Side-chain replacements in a nanobody against a Nocardioides N-acetyltransferase

The target was an N-acetyltransferase from Nocardioides, possibly a single domain of it: MDVTVQENAAAHRYEAVDETGAVAGFVEFVDHRGTRLLFHTEVDDAYEGQGVGGALARQVLDQALAAGLDVRVTCPFLTSWIGRHPEYADKVTLG

The starting nanobody, numbered sequentially rather than by an antibody scheme, was: QVQLQESGGGLVQPGGSLRLSCAASGTFSRLGDAGWYRQAPGKERELVASIDGNDLIIYAESVEGRFTISRDNVKNTLYLQMNSLKPEDTAMYYCRDLDRKSWGQGTQVTVSS

Predicted starting complex, target first:
Amino acid sequence: MDVTVQENAAAHRYEAVDETGAVAGFVEFVDHRGTRLLFHTEVDDAYEGQGVGGALARQVLDQALAAGLDVRVTCPFLTSWIGRHPEYADKVTLG
Amino acid sequence: QVQLQESGGGLVQPGGSLRLSCAASGTFSRLGDAGWYRQAPGKERELVASIDGNDLIIYAESVEGRFTISRDNVKNTLYLQMNSLKPEDTAMYYCRDLDRKSWGQGTQVTVSS
């Protein structure tokens, strides 16, 4: 299934939104002195197994890096995902 | 399933302190990744502080240095010590179990003279 990731600045999270506008998953963040810390990821149970987690991870990282942010990752899902996608490992801080 | 109950909120003057507690109960009540969120009128719910299973702690910039999160794994209780309270800290404070995606009912903190 296809999702588009949108930043919801008021809610301090990136949201993966499906074709109907429903939020299939999200990544929560806090900003501190120019660093965006990605600390918690959820994928709605109804969307499990449909590639939402990977689409969320890739689009969130791409958008945060394109925005020129210093990206730090502590969330377990994204940490594991980056381990499988090393093209991002030199672009973010893990831990 | 886990039940979360916050307590410790109240009315306090600026500069004052409060200690919030969040007791976890029910089957599988051990807290792992957990945090405190708050929601002021007209605003979205925001992270205040979180602590993960390895004791990695994250604070929102606005509370860093004033608030301290801690967890008692024997009592399955999450705490938030809030010092140097400001009117901007006025909000409903919620406990969350991040592993189980569970919320508590909230406890009101009001900072006003």

All structures and binding changes described here came from computer predictions and their scoring, with nothing measured at the bench.

Variant 1. L56→K + I58→T altered CDR2 of the starting nanobody, the first template (the best design so far). L56 had rested against target T74, and I58 against V30, L37 and F39 on the target's strands. The modelled interface deteriorated sharply, and the binder could not be placed reliably. A charged lysine and a small, polar threonine probably covered this largely nonpolar surface poorly.

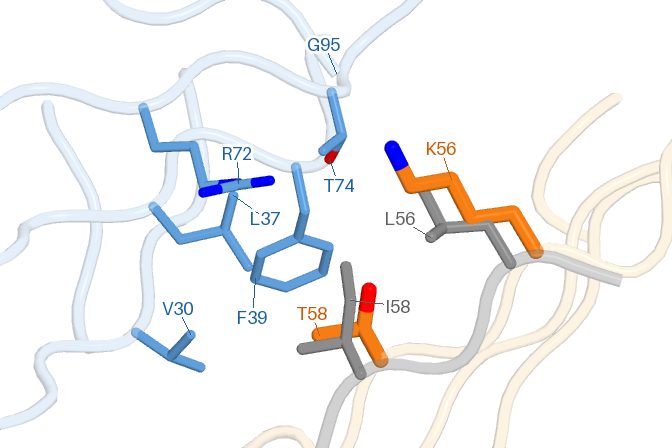
L56→K + I58→T near target V30, L37, F39 and T74, with old side chains gray, new ones orange and target residues blue. In every panel, a dashed line is a polar contact in that particular model; some don't hold up in repeat predictions, and the text doesn't count them.

Variant 2. L98→H + K101→Y changed the CDR3 residues lying against target H40 and E42, respectively. The variant was predicted to bind much worse, with no dependable pose. Removing a positive charge beside a glutamate was one plausible cause, though the histidine could also have contributed.

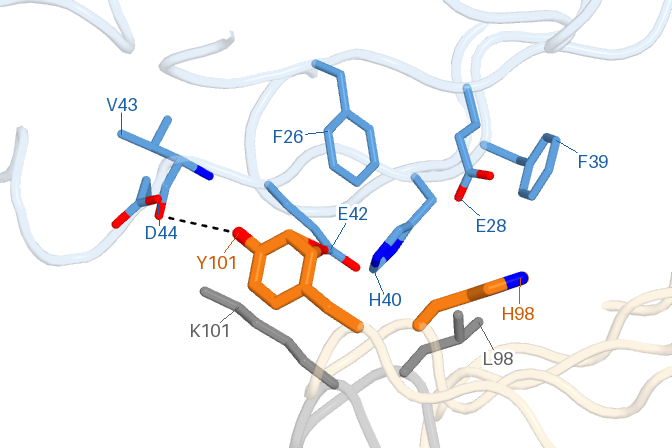
L98→H + K101→Y beside target F39, H40 and E42.

Variant 3. R96→F + L98→F put two aromatic rings in CDR3, where R96 had formed salt bridges with target E28 and E42 and L98 had touched H40. It was far inferior by the score, and its placement was uncertain. Phenylalanine at 96 would have left both carboxylates without that charged partner.

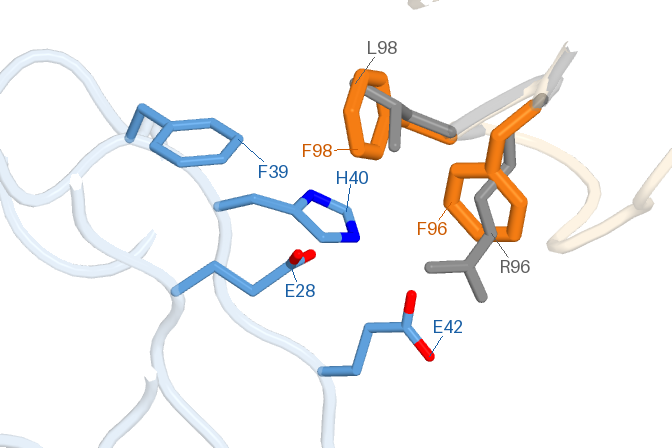
R96→F + L98→F overlaid on the template's pose, with target E28, H40 and E42.

Variant 4. R96→Y + L98→Q offered polar, neutral groups in place of the arginine bridging target E28 and E42 and the leucine against H40. Predicted binding fell steeply, and no trustworthy arrangement emerged. Hydrogen-bonding ability alone apparently could not stand in for the original charge and packing.

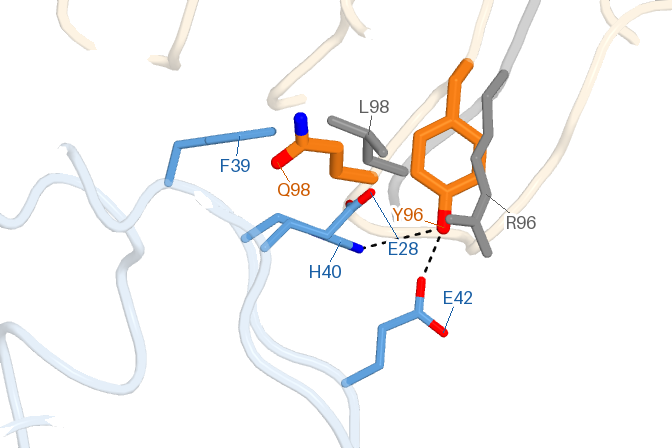
R96→Y + L98→Q near target E28, H40 and E42.

Variant 5. S50→D + L56→M + R96→M + K101→L spanned CDR2 and CDR3. S50 had grazed target F39, L56 had touched T74, R96 had paired with E28 and E42, and K101 had lain along E42. The modelled interface deteriorated greatly, leaving the pose unresolved. Losing two positive charges and adding a negative one probably suited this acidic face badly.

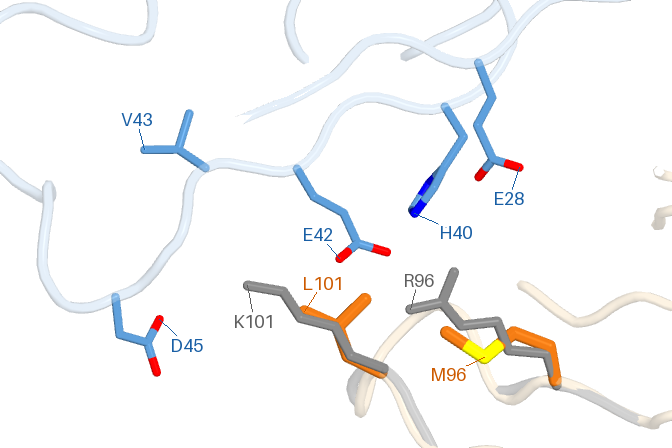
R96→M + K101→L superposed on the template's pose, facing target E28, E42 and D45.

Variant 6. S50→I + R96→G enlarged the serine at the edge of target F39 and removed the side chain that reached E28 and E42. The pair was predicted to bind far worse and gave no credible complex. Glycine could form no salt bridges and may have loosened CDR3, and any packing from isoleucine evidently did not compensate.

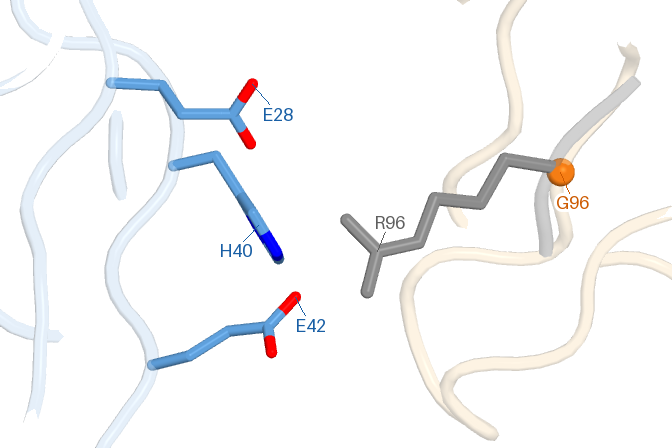
R96→G mapped onto the template's pose, with target E28, H40 and E42.

Variant 7. S50→G + L56→M + I58→Y + L98→Y changed the binder's contacts with target F39, T74, the V30/L37/F39 patch and H40, in that order. The result was inferior by the score, though less drastically than the preceding variants, and its pose was unreliable. Keeping R96 and K101 was thus not sufficient. Tyrosine at 58 may have crowded the patch, but four simultaneous replacements obscured the cause.

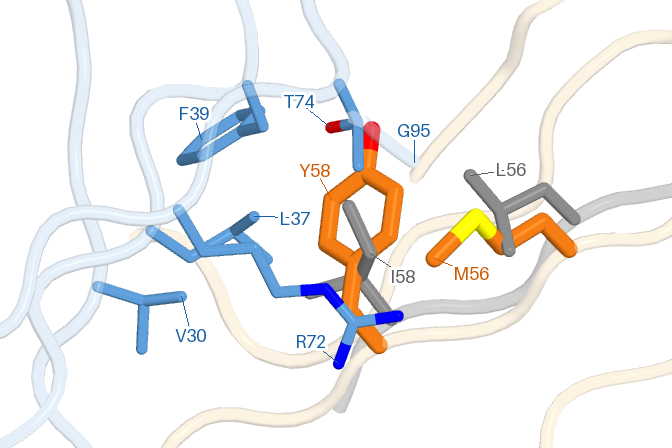
L56→M + I58→Y around target V30, L37, F39 and T74.

Variant 8. S50→R + L56→G + R96→Y + K101→Y replaced the CDR2 residues near target F39 and T74 and the basic CDR3 residues serving E28 and E42. A large deterioration of the modelled interface followed, with no convincing placement. An arginine at 50 seemingly could not make up for the charges and packing removed elsewhere.

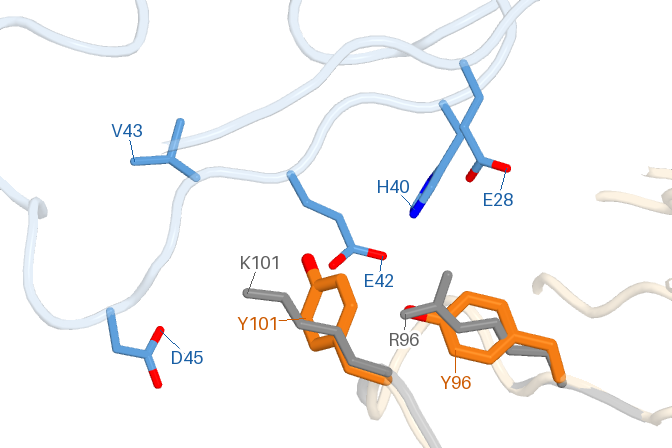
R96→Y + K101→Y laid over the template's pose, near target E28, E42 and D45.

Variant 9. L56→W + I58→T + L98→P + K101→R acted on residues touching target T74, the V30/L37/F39 patch, H40 and E42, respectively. It was predicted to bind much worse, and its orientation remained in doubt. Threonine again reduced the nonpolar cover at 58, and proline may have distorted CDR3, but no single replacement could be blamed.

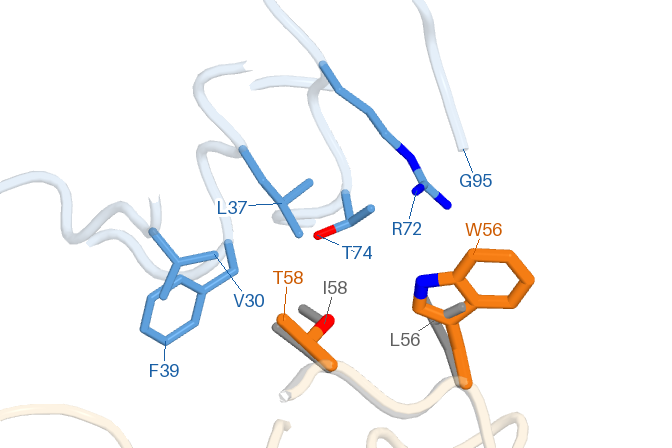
L56→W + I58→T in the template's pose, beside target V30, L37, F39 and T74.

Variant 10. L98→H + K101→N revisited the binder's contacts with target H40 and E42. By the score it was far inferior, again without a reliable pose. It shared both the histidine and the loss of lysine's charge with variant 2, so either could have been responsible.

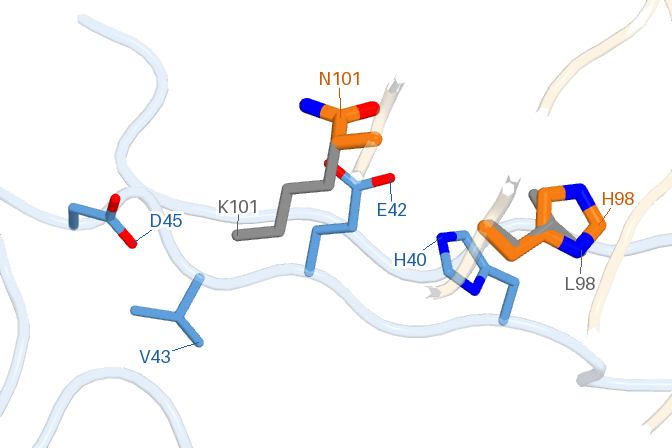
L98→H + K101→N overlaid on the template's pose, with target H40, E42 and D45.

Variant 11. G53→A + K101→R changed a CDR2 glycine with no steady target contact and the lysine lying along target E42. The modelled interface improved, and this variant became the template. R101 kept that contact and added salt bridges to E42 and the loop residue D45, plus a hydrogen bond to the backbone of target V43. Binder E64 also gained a hydrogen bond to target H32, while A53 stayed out of contact. Arginine's broad guanidinium group can engage several oxygens at once, making it the likelier contributor, although it was not tested alone.

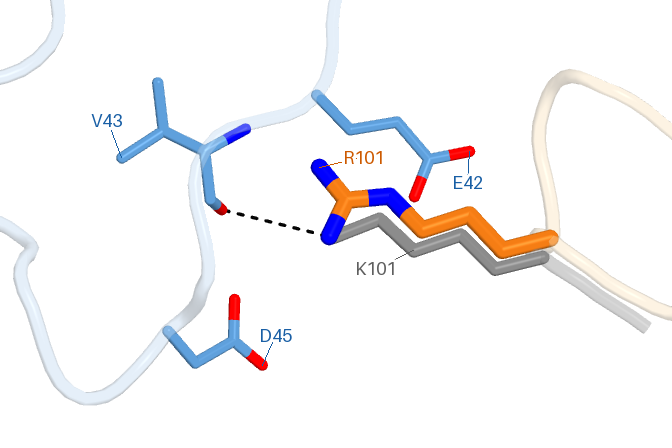
K101→R next to target E42, V43 and D45.

Variant 12. R96→N + L98→F replaced the new template's partner for target E28 and E42 and its leucine against H40. Predicted binding became much worse, and the complex was poorly defined. Short, neutral asparagine probably could not serve the two glutamates, even with R101 nearby.

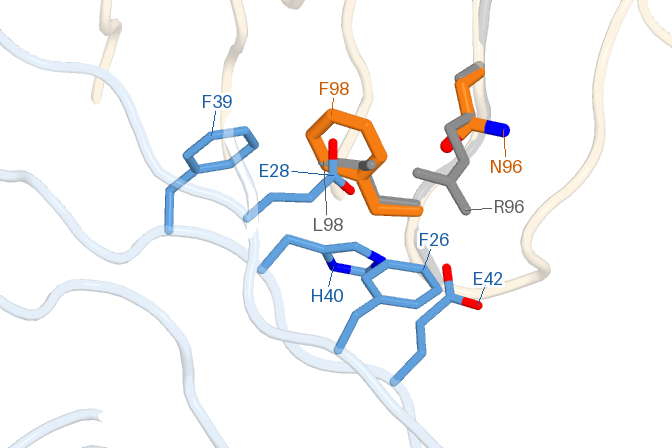
R96→N + L98→F superposed on the template's pose, with target E28, F39, H40 and E42.

Variant 13. L98→Y alone changed the CDR3 residue against target H40. It was superior by the score and was carried forward. Y98 still touched H40, and a flat ring may have fitted the imidazole better than leucine did. The gain came despite binder R96 losing its salt bridge to target E28. It also suggested that variant 7 had suffered from its accompanying replacements.

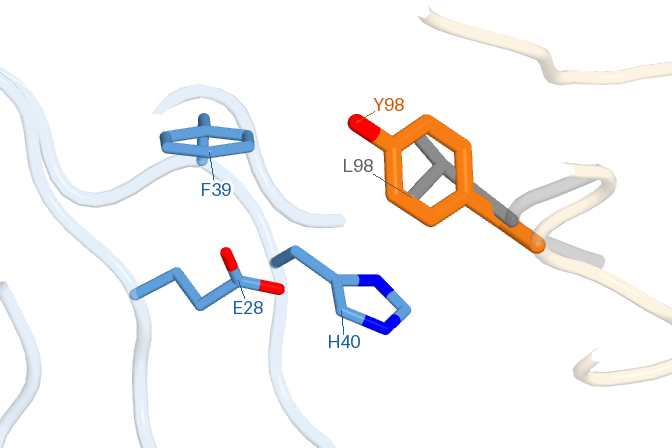
L98→Y beside target E28, F39 and H40.

Variant 14. S50→E + L56→D introduced acids in CDR2, where the serine had brushed target F39 and the leucine had met T74. The modelled interface deteriorated severely, and no firm pose was found. Carboxylates are costly to bury against an aromatic ring, and the target's own acids may have repelled them.

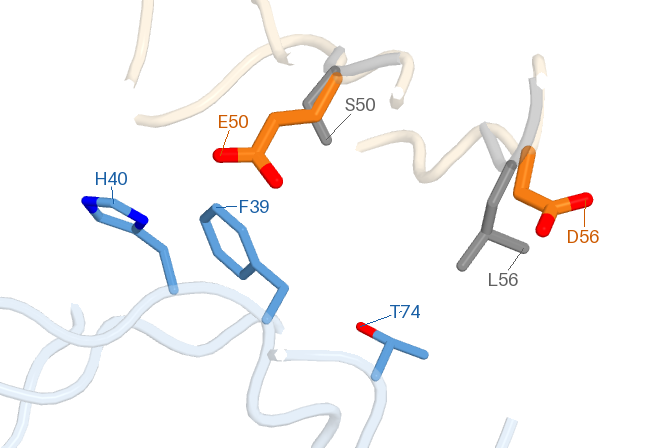
S50→E + L56→D mapped onto the template's pose, near target F39, H40 and T74.

Variant 15. F28→N + G32→Y + D33→N + D55→G changed three binder residues in CDR1 and one in CDR2, none in steady contact with the target. The variant was predicted to bind better and became the template, with all four retained. The new residues made no steady contacts either, so direct interactions did not explain the gain. Altered loop shape or the removal of two negative charges were possibilities.

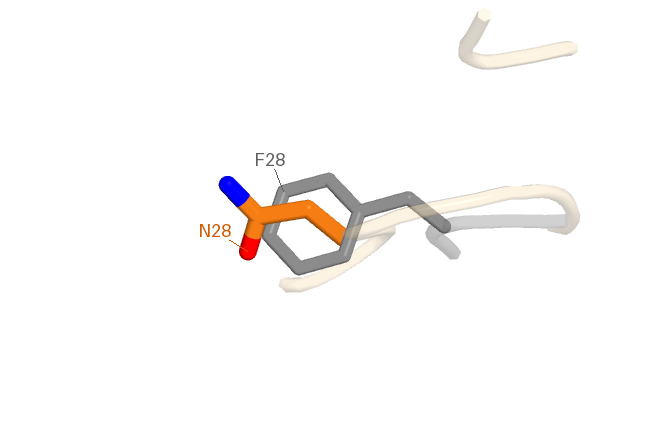
Binder F28→N, with no target residue near enough to be drawn.

Variant 16. I58→N + R96→A + Y98→F + R101→S replaced the isoleucine then touching target L37 and F39, the arginine paired with E42, the tyrosine against H40, and the arginine engaging E42, V43 and D45. It proved far inferior by the score. The binder adopted a different pose, in which N58 and S101 hydrogen-bonded to the backbones of target D31 and F39, respectively, and A96 had no steady partner. F98 moved onto target V30, L37 and F39, with a backbone hydrogen bond to T74. The arginines had probably helped hold the original orientation, and the new contacts did not offset what was lost.

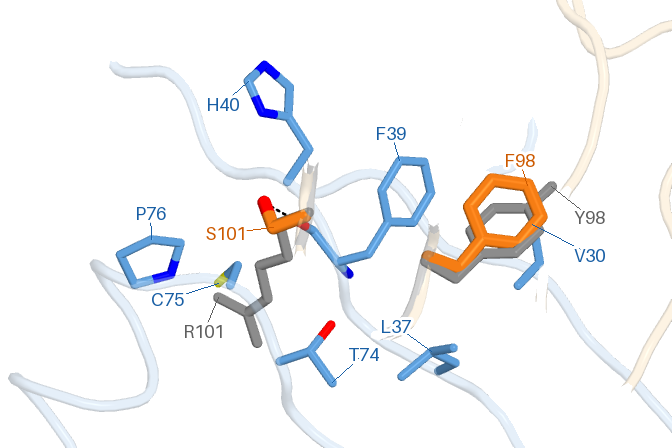
Y98→F + R101→S near target V30, L37, F39 and T74, with the template laid onto the variant's pose.

Variant 17. Y59→W + Y98→F exchanged two aromatics: Y59 in CDR2 had made a backbone hydrogen bond with target H32, and Y98 had lain against H40. The modelled interface improved, and both replacements entered the template. W59 kept the hydrogen bond and also leaned against H32, while F98 touched both F39 and H40. Binder R96 regained its salt bridge to target E28, and binder E64 formed one with target R33. The larger indole and the less polar phenyl ring plausibly improved packing, though their effects were not separated. The earlier losses with F98 had all included replacement of R96.

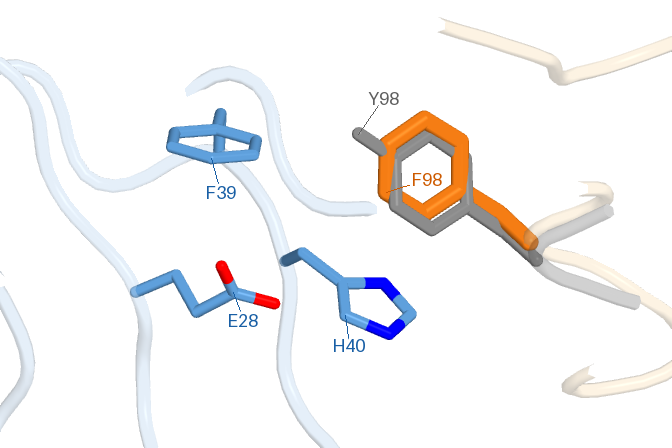
Y98→F alongside target E28, F39 and H40.

Variant 18. R96→K + R101→H replaced the arginines that engaged target E28 and E42, and E42, V43 and D45, respectively. This pair was predicted to bind far worse. The pose shifted, neither new residue held a steady contact, and binder L47 lost touch with target V30. Lysine kept the charge but lacked arginine's forked geometry, while histidine is shorter and mostly neutral. Either difference could have undone the network.

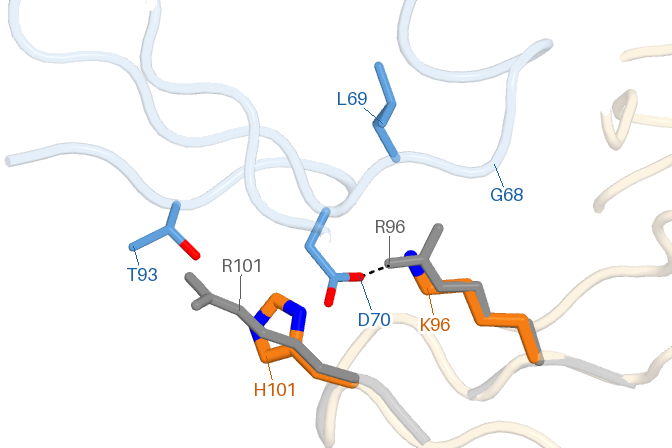
R96→K + R101→H with the template laid onto the variant's pose, showing target G68, L69, D70 and T93.

The best design overall was variant 17, which had a confidently modelled interface and was predicted to bind far better than the start. It carried F28→N + G32→Y + D33→N + G53→A + D55→G + Y59→W + L98→F + K101→R, giving the sequence: QVQLQESGGGLVQPGGSLRLSCAASGTNSRLYNAGWYRQAPGKERELVASIDANGLIIWAESVEGRFTISRDNVKNTLYLQMNSLKPEDTAMYYCRDFDRRSWGQGTQVTVSS

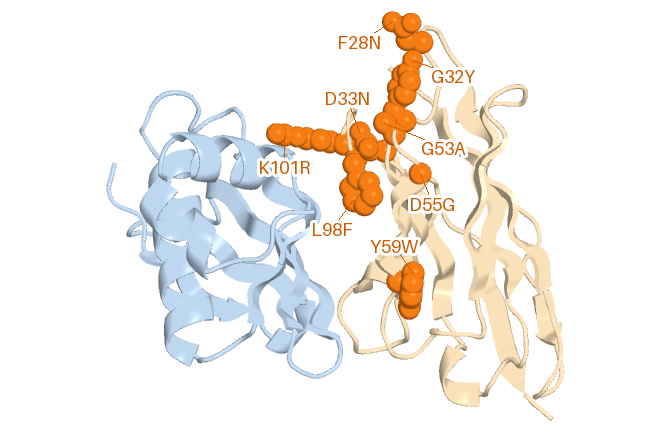
The final complex, with the target pale blue, the binder pale orange and side chains that differ from the start as orange spheres.

The predictions favored arginines at binder positions 96 and 101, facing the target's acidic E28, E42 and D45, with framework Y37 also hydrogen-bonding to E28. Every variant that replaced R96 was far inferior by the score, although it was never changed alone. Beside this charged network, the predictions favored an aromatic ring at 98, against target F39 and H40. Nonpolar binder residues L47 and I58 covered the target's V30/L37/F39 patch, and L56 met T74. At the margins, binder W59 and E61 lay against target H32, E61 and E64 paired with target R33, and binder E44 touched the helical target residues A10 and A11.

On the evidence of combined replacements, the predictions argued against giving up either CDR3 arginine, putting acids at 50 or 56, or placing small polar residues at 58. They favored a binder that brought arginines to the target's carboxylates, rings to its histidines and hydrocarbon side chains to the patch around F39.